Minibinder mutations against an archaeal YgiT-type zinc finger protein

The target is a YgiT-type zinc finger protein from an archaeon, or possibly one domain of it.

Target sequence: MCMFCKGNVVRKRVKYELVGEVLGIFPVEVCVKCNERFYTKETSMLIEKVARKKGLWDLKSKTKVSRVGNSLAVRFNKKLVEFLGLNKGEEFSIFPESKDRIVISRNR

The starting design is a 78-residue minibinder: SLSPREAIVVVKKVKGKYLVALKTKNGKHAVNEEGMPVPAYRISQFLSFDTLEEALKEAEKIAENLKDLFKVRIKIEQ

Predicted starting complex, target first:
């Protein structure tokens, strides 16, 4: 039963994706009246476990600008490096989207 | 119609309370103690507030915390 409108639900298997990473295909319930998707407790816990195992919650981090010789640097944390498969020597473009926001794009 | 990088913090009045949920391409989510989305399976997972003002303050906090992962906007639903 839909938790918002009390409509009937049907069971479906759906792809779950977070930050461009597909975590798997999972059973959910979909309300026929309002089309809302509902997870079971078991599915929600599994999705959270998979997300944590893949390090998705560790991709956001705080860092400080550091000095390296005569220049300044910002370090990628280990989880981000592993998630993206970054390698020494890869080229990026860097663009200030605003005075408070820097976009770093991988050149491929 | 949400892209994988879009999210909406939804404030909705339900049974006299203002609930705060995060909506993504994957449906409605609660926000865990680390500020990250968790797929919701029951209404009690959503933060609730007595006033719209309190709920909107929390919604802004969630949006600010997640702005680096999602393009986030806030929506009030009836």

The site on the target spans strand residues such as Y16, E17, L18 and E36, loop residues such as F4, V19, Y39 and K60, and helical residues such as S44, E48, R52 and W57. All structures and binding changes here are a computational model's predictions, not observations. Each round mutates the binder and compares it with the reference, the best design so far, which is initially the starting design.

In round 1, V to E at position 38 with I to N at position 43 makes predicted binding about the same. Binder V38 only grazes target S44 and E48, and glutamate puts a like charge near E48. Binder I43 rests against target M3, whereas asparagine finds no lasting partner. Neither change looks helpful, yet the pair is tolerated. The reference stays.

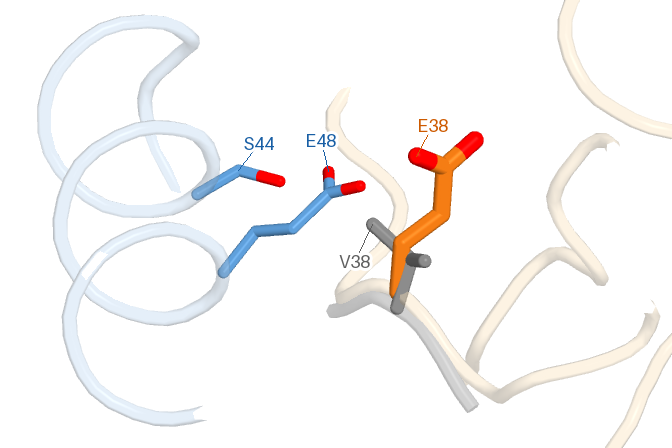
V to E at position 38 beside target S44 and E48, with the old side chain gray, the new one orange and target residues blue. The close-ups each come from a single predicted structure, whose polar contacts are dashed; the text counts only contacts that most of the models share.

In round 2, with H to L at position 29 and N to D at position 32 applied, predicted binding is maintained. Leucine lies against target Y16 as histidine does, but cannot hydrogen bond to it. Aspartate gives up the hydrogen bond from binder N32 to target E48. Binder P39 also loses its backbone bond to target S44, and binder F70 leaves target L18. These contacts seem dispensable here, but the reference is unchanged.

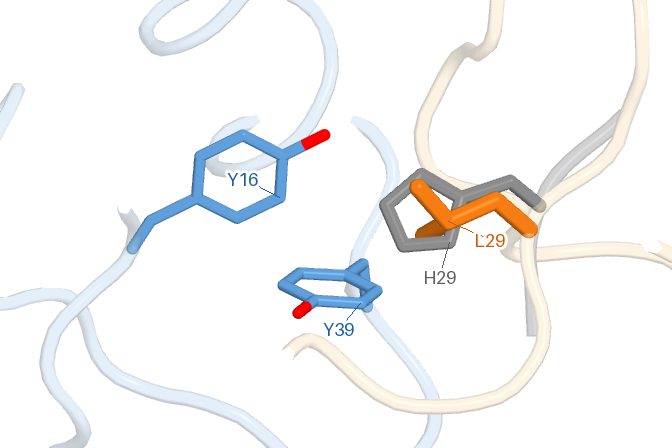
H to L at position 29, with target Y16 and Y39.

In round 3, the variant with Y to I at position 41 is predicted to bind far less avidly than the reference. Binder Y41 sits in a loop and lies across target T40, K41 and S44. The model cannot place the mutant with confidence, so its contacts are unknown. A short, branched side chain may be unable to cover the surface that the flat ring does. Tyrosine stays.

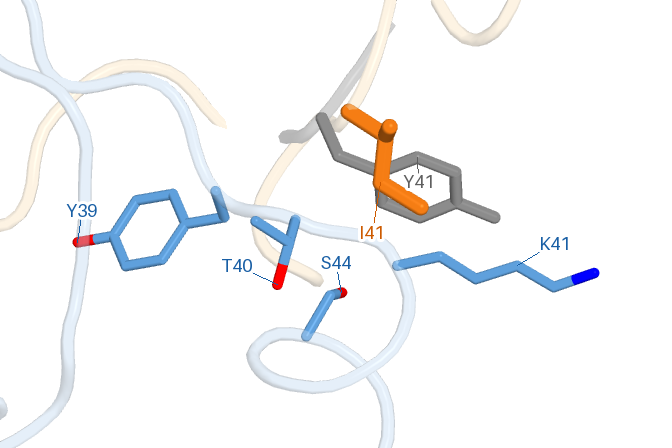
Y to I at position 41, with target Y39, T40, K41 and S44.

In round 4, the model says P to M at position 37 weakens the interface. Binder P37, in a strand, sits against target W57, while methionine only brushes W57 and L18. Binder N32 and E34 lose their links to target E48 and R52, although binder K25 gains a salt bridge to target E17. Proline's compact ring probably fits the tryptophan better than a flexible chain does. The mutation is dropped.

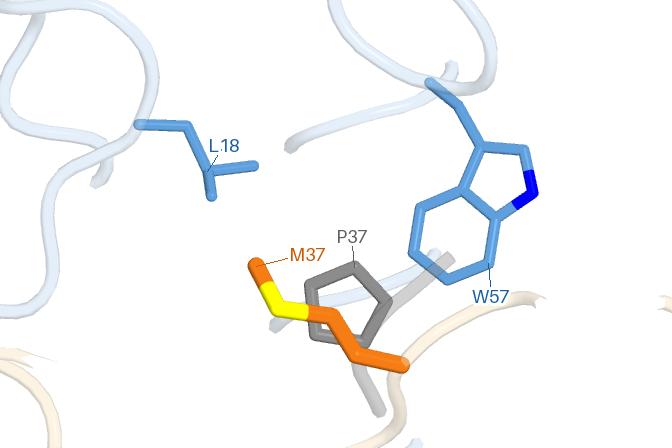
P to M at position 37, with target L18 and W57.

Round 5 concerns P to Y at position 39 and N to Q at position 65: predicted binding worsens sharply. Binder P39 nestles among target Y16, Y39 and I47 and makes a backbone hydrogen bond to S44. Binder N65, in a helix, makes a backbone hydrogen bond to target K60. No reliable complex emerges for the mutant. Tyrosine could overcrowd the proline's niche, but the two effects cannot be separated. Neither mutation is kept.

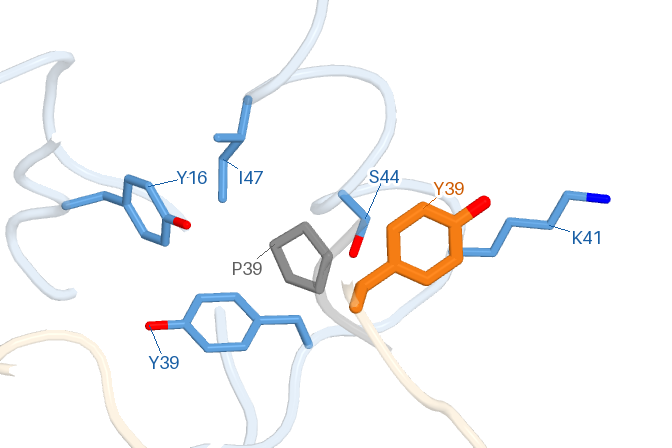
P to Y at position 39, with target Y16, Y39, K41, S44 and I47.

In round 6, P to W at position 37 makes predicted binding weaker. Despite its size, the new ring makes only glancing contact with target W57. Binder V38 now meets W57, but binder E34 comes near the like-charged target E48, and contacts with target E17 and L18 disappear. As with methionine, extra hydrophobic bulk seems a poor substitute for proline's fit. The reference stays.

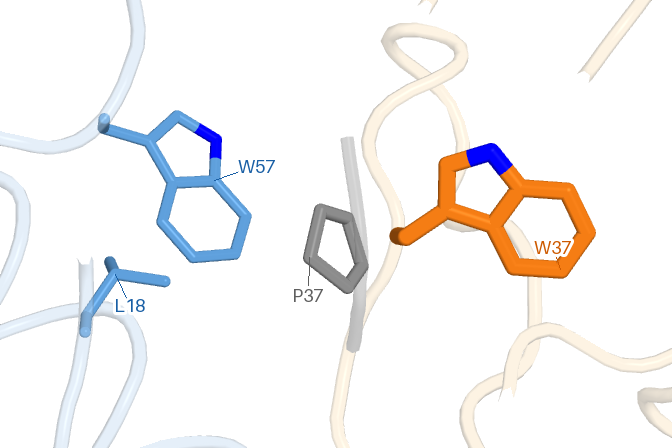
P to W at position 37, with target L18 and W57.

In round 7, with Y to H at position 41 applied, predicted binding is reduced. Histidine still lies against target T40 and K41 and adds Y39, but loses S44. Elsewhere, contacts with target E48 and L18 give way to ones with F4 and E17. The loss is milder than with isoleucine, suggesting that a ring helps and that this one is too small or too polar. Tyrosine is retained.

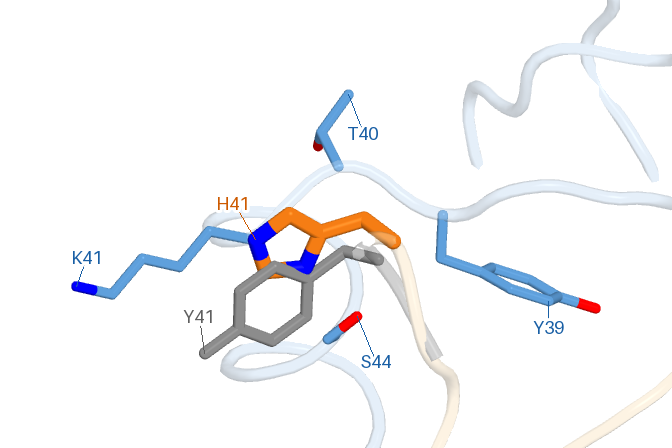
Y to H at position 41, with target Y39, T40, K41 and S44.

In round 8, the variant with N to G at position 32 and D to G at position 68 is predicted to bind about as well as the reference. The glycines remove a hydrogen bond to target E48 and a salt bridge to target R101, and the bridge from binder E34 to target R52 also goes. However, binder E64 now pairs with R101 and binder K25 with target E17, which may compensate. The pair is not adopted.

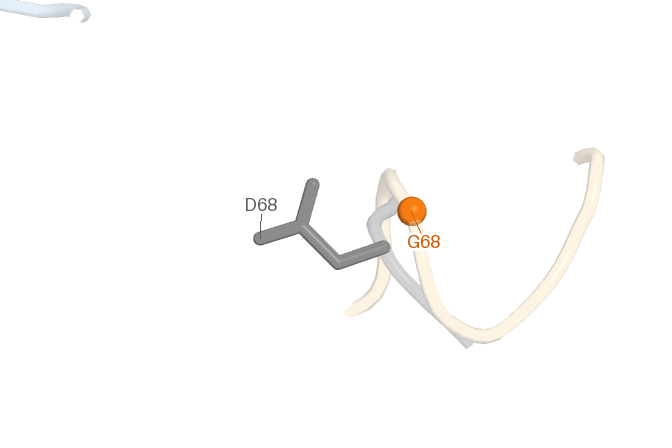
D to G at position 68, with the old binder laid onto the new pose and no target residue near enough to draw.

In round 9, the model says D to N at position 68 leaves the interface about as strong. The neutral amide loses the salt bridge to target R101 and forms no persistent contact in its place. That bridge therefore seems to contribute little, as is common for charge pairs exposed to water. The reference stays.

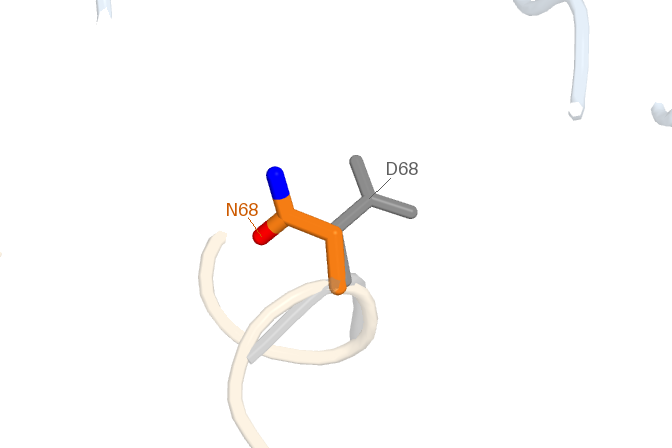
D to N at position 68, with the old binder laid onto the new pose and no target residue near enough to draw.

Round 10 concerns N to D at position 26 and P to Q at position 37: predicted binding worsens greatly. Binder N26, in a loop, lies against target Y16, hydrogen bonds to the backbone of E17 and uses its own backbone to bond to target Y39. Aspartate lacks asparagine's side-chain hydrogen bond donor, and glutamine replaces the proline beside target W57. The mutant's placement is too uncertain to show which matters. Both are dropped.

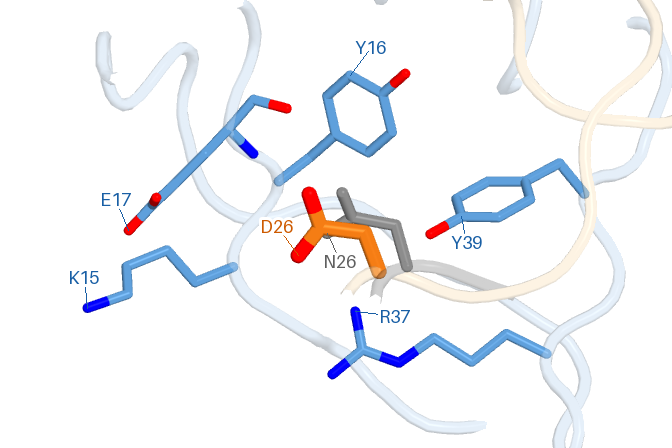
N to D at position 26, with target K15, Y16, E17, R37 and Y39.

In round 11, P to Q at position 37 alone makes predicted binding much weaker, again without a trustworthy pose. A flexible, polar side chain presumably replaces neither proline's fit against target W57 nor its restraint on the backbone. This mutation could account for round 10 by itself, leaving the effect of aspartate at binder position 26 unknown. Proline stays.

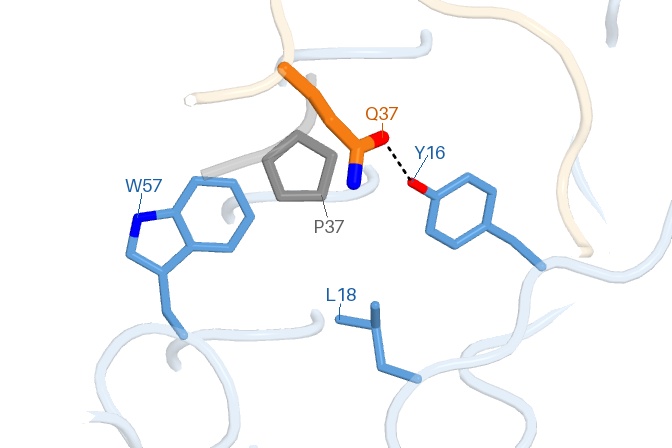
P to Q at position 37, with target Y16, L18 and W57.

In round 12, with P to S at position 4 applied, predicted binding is enhanced. Binder P4, in a loop, contacts only target E17. Serine touches E17 and L18, forms a backbone-to-backbone hydrogen bond with V19 and also bonds to the backbone of G20. Unlike proline, it has a backbone NH and a hydroxyl, which plausibly let it pair with this exposed main chain. Binder K25 also gains a salt bridge to target E17, and binder F70 reaches target V19. This variant becomes the reference.

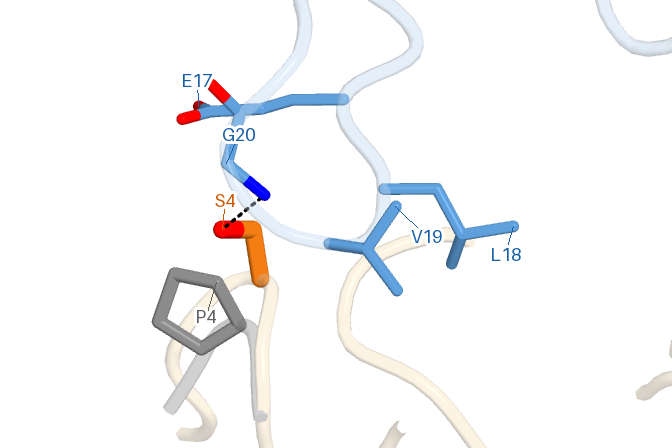
P to S at position 4, with target E17, L18, V19 and G20.

In round 13, the variant with L to I at position 69 is predicted to bind less avidly than the reference. Binder L69, in a helix, just grazes target V19, whereas isoleucine settles against W57. Other contacts appear too, but binder S4 no longer rests on target E17 and L18, and binder R5 stops leaning on V19. Loosening that N-terminal segment may cost more than the gains repay. Leucine stays.

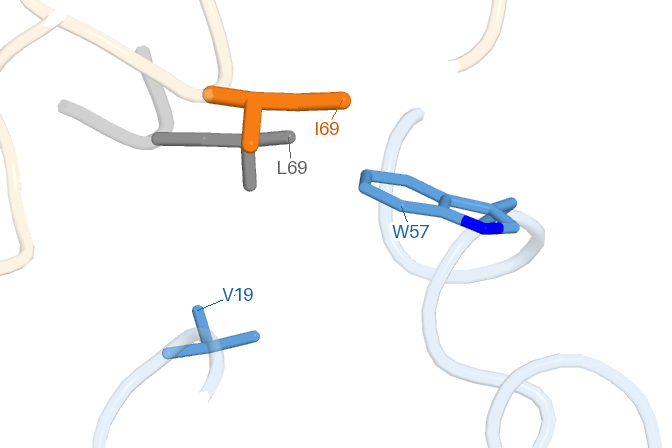
L to I at position 69, with target V19 and W57.

In round 14, the model says R to G at position 42 strengthens the interface. Neither residue keeps up a contact with the target, and the only gain is binder V38 against target E48, so the contacts do not readily explain the result. Glycine might let the loop beside binder Y41 relax. This variant, which retains S4, becomes the reference.

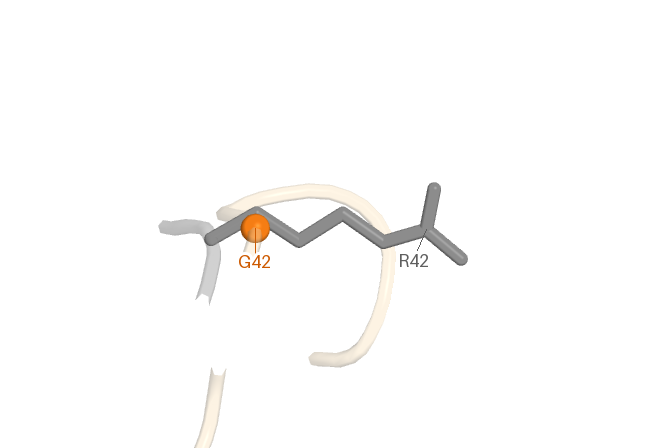
R to G at position 42, with no target residue near enough to draw.

Round 15 concerns Y to W at position 41: predicted binding holds. Tryptophan covers target T40 and K41 but loses S44. Histidine also loses S44 and fares worse, so that contact alone is unlikely to decide the outcome. The variants here together suggest a need for a large aromatic face. The reference keeps tyrosine.

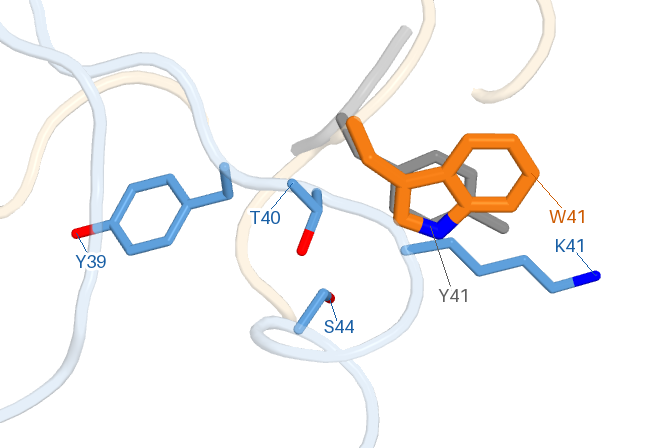
Y to W at position 41, with target Y39, T40, K41 and S44.

In round 16, S to K at position 4 with H to F at position 29 makes predicted binding far weaker, and the model finds no dependable pose. Lysine removes the small hydroxyl side chain beside target E17 to G20, and phenylalanine cannot hydrogen bond to target Y16. Losing that bond is tolerated in round 2, which casts suspicion on lysine, but the larger phenyl ring could also be responsible. Neither is kept.

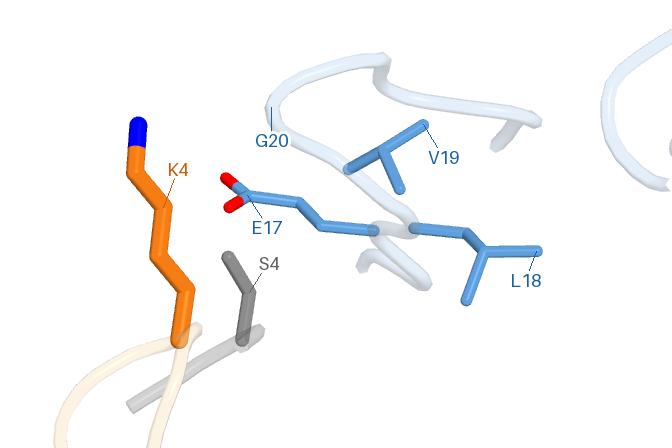
S to K at position 4, with target E17, L18, V19 and G20.

In round 17, with K to H at position 28 applied, predicted binding is maintained. In the reference, binder K28 sits in a strand and forms a salt bridge with target E36. Histidine trades this for a hydrogen bond to E36 and ring contact with target F4. The exchange appears even, so a full positive charge seems unnecessary here. The reference stays.

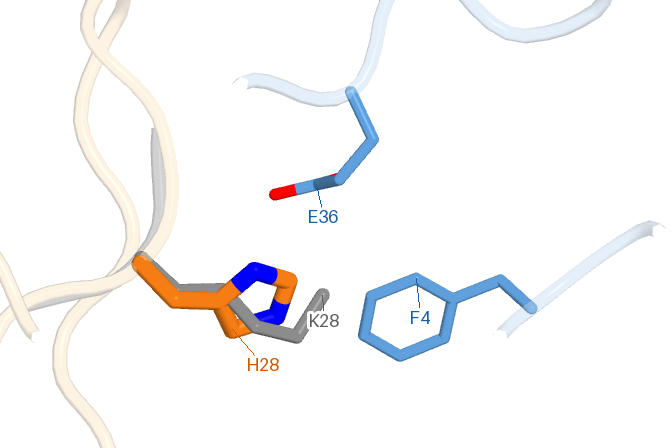
K to H at position 28, with target F4 and E36.

In round 18, the variant with K to W at position 28 and E to L at position 34 is predicted to bind more avidly than the reference. Tryptophan spreads over target F4, E36 and F38, hydrogen bonds to E36 and pairs its backbone with that of R37. Leucine gives up a salt bridge to target R52 and lies against W57. Binder K23 and E33 take over the bridges to E36 and R52. Covering aromatic surface while neighbors satisfy the charges probably explains the gain, though neither mutation can be credited alone. Both are carried forward.

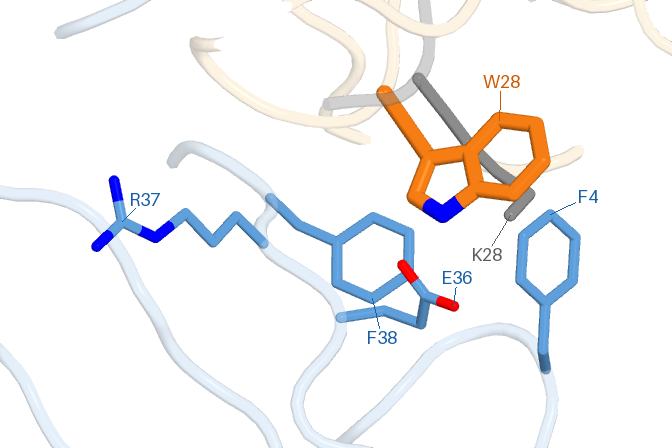
K to W at position 28, with target F4, E36, R37 and F38.

The best design overall combines P to S at position 4, K to W at position 28, E to L at position 34 and R to G at position 42. It is predicted to bind far better than the starting design, with a confidently modelled interface.

Final sequence: SLSSREAIVVVKKVKGKYLVALKTKNGWHAVNELGMPVPAYGISQFLSFDTLEEALKEAEKIAENLKDLFKVRIKIEQ

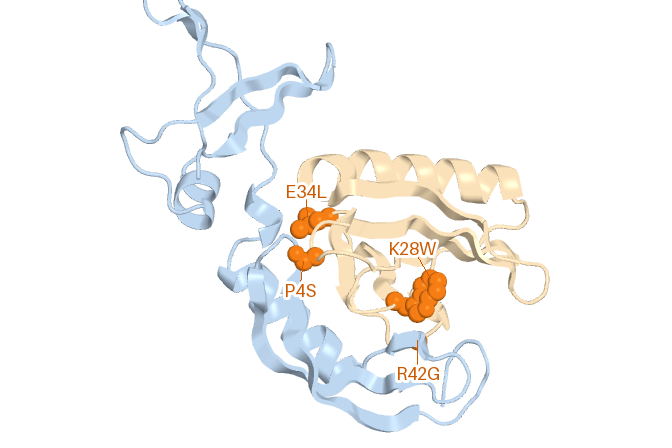
The final complex, with the target pale blue, the binder pale orange and side chains that differ from the start as orange spheres.

For this target, the predictions favor proline at binder position 37 against target W57, and a large aromatic residue, tyrosine or tryptophan, at position 41 over target T40 and K41. They favor serine at position 4, bonding to the target backbone at V19 and G20, and glycine over arginine at position 42, for unclear reasons. Tryptophan at 28 and leucine at 34 are favored as a pair, covering target F4, F38 and W57. Binder N26 and P39 sit against target Y16 and Y39 and are sensible to retain, though neither is tested alone. The polar contacts of binder H29, N32 and D68 appear more negotiable.

The predictions argue against methionine, tryptophan or glutamine at binder position 37, isoleucine or histidine at 41, and isoleucine at 69. They also disfavor tyrosine at 39 combined with glutamine at 65, and lysine at 4 combined with phenylalanine at 29. Overall, they favor close-fitting rings and backbone hydrogen bonds over any single salt bridge.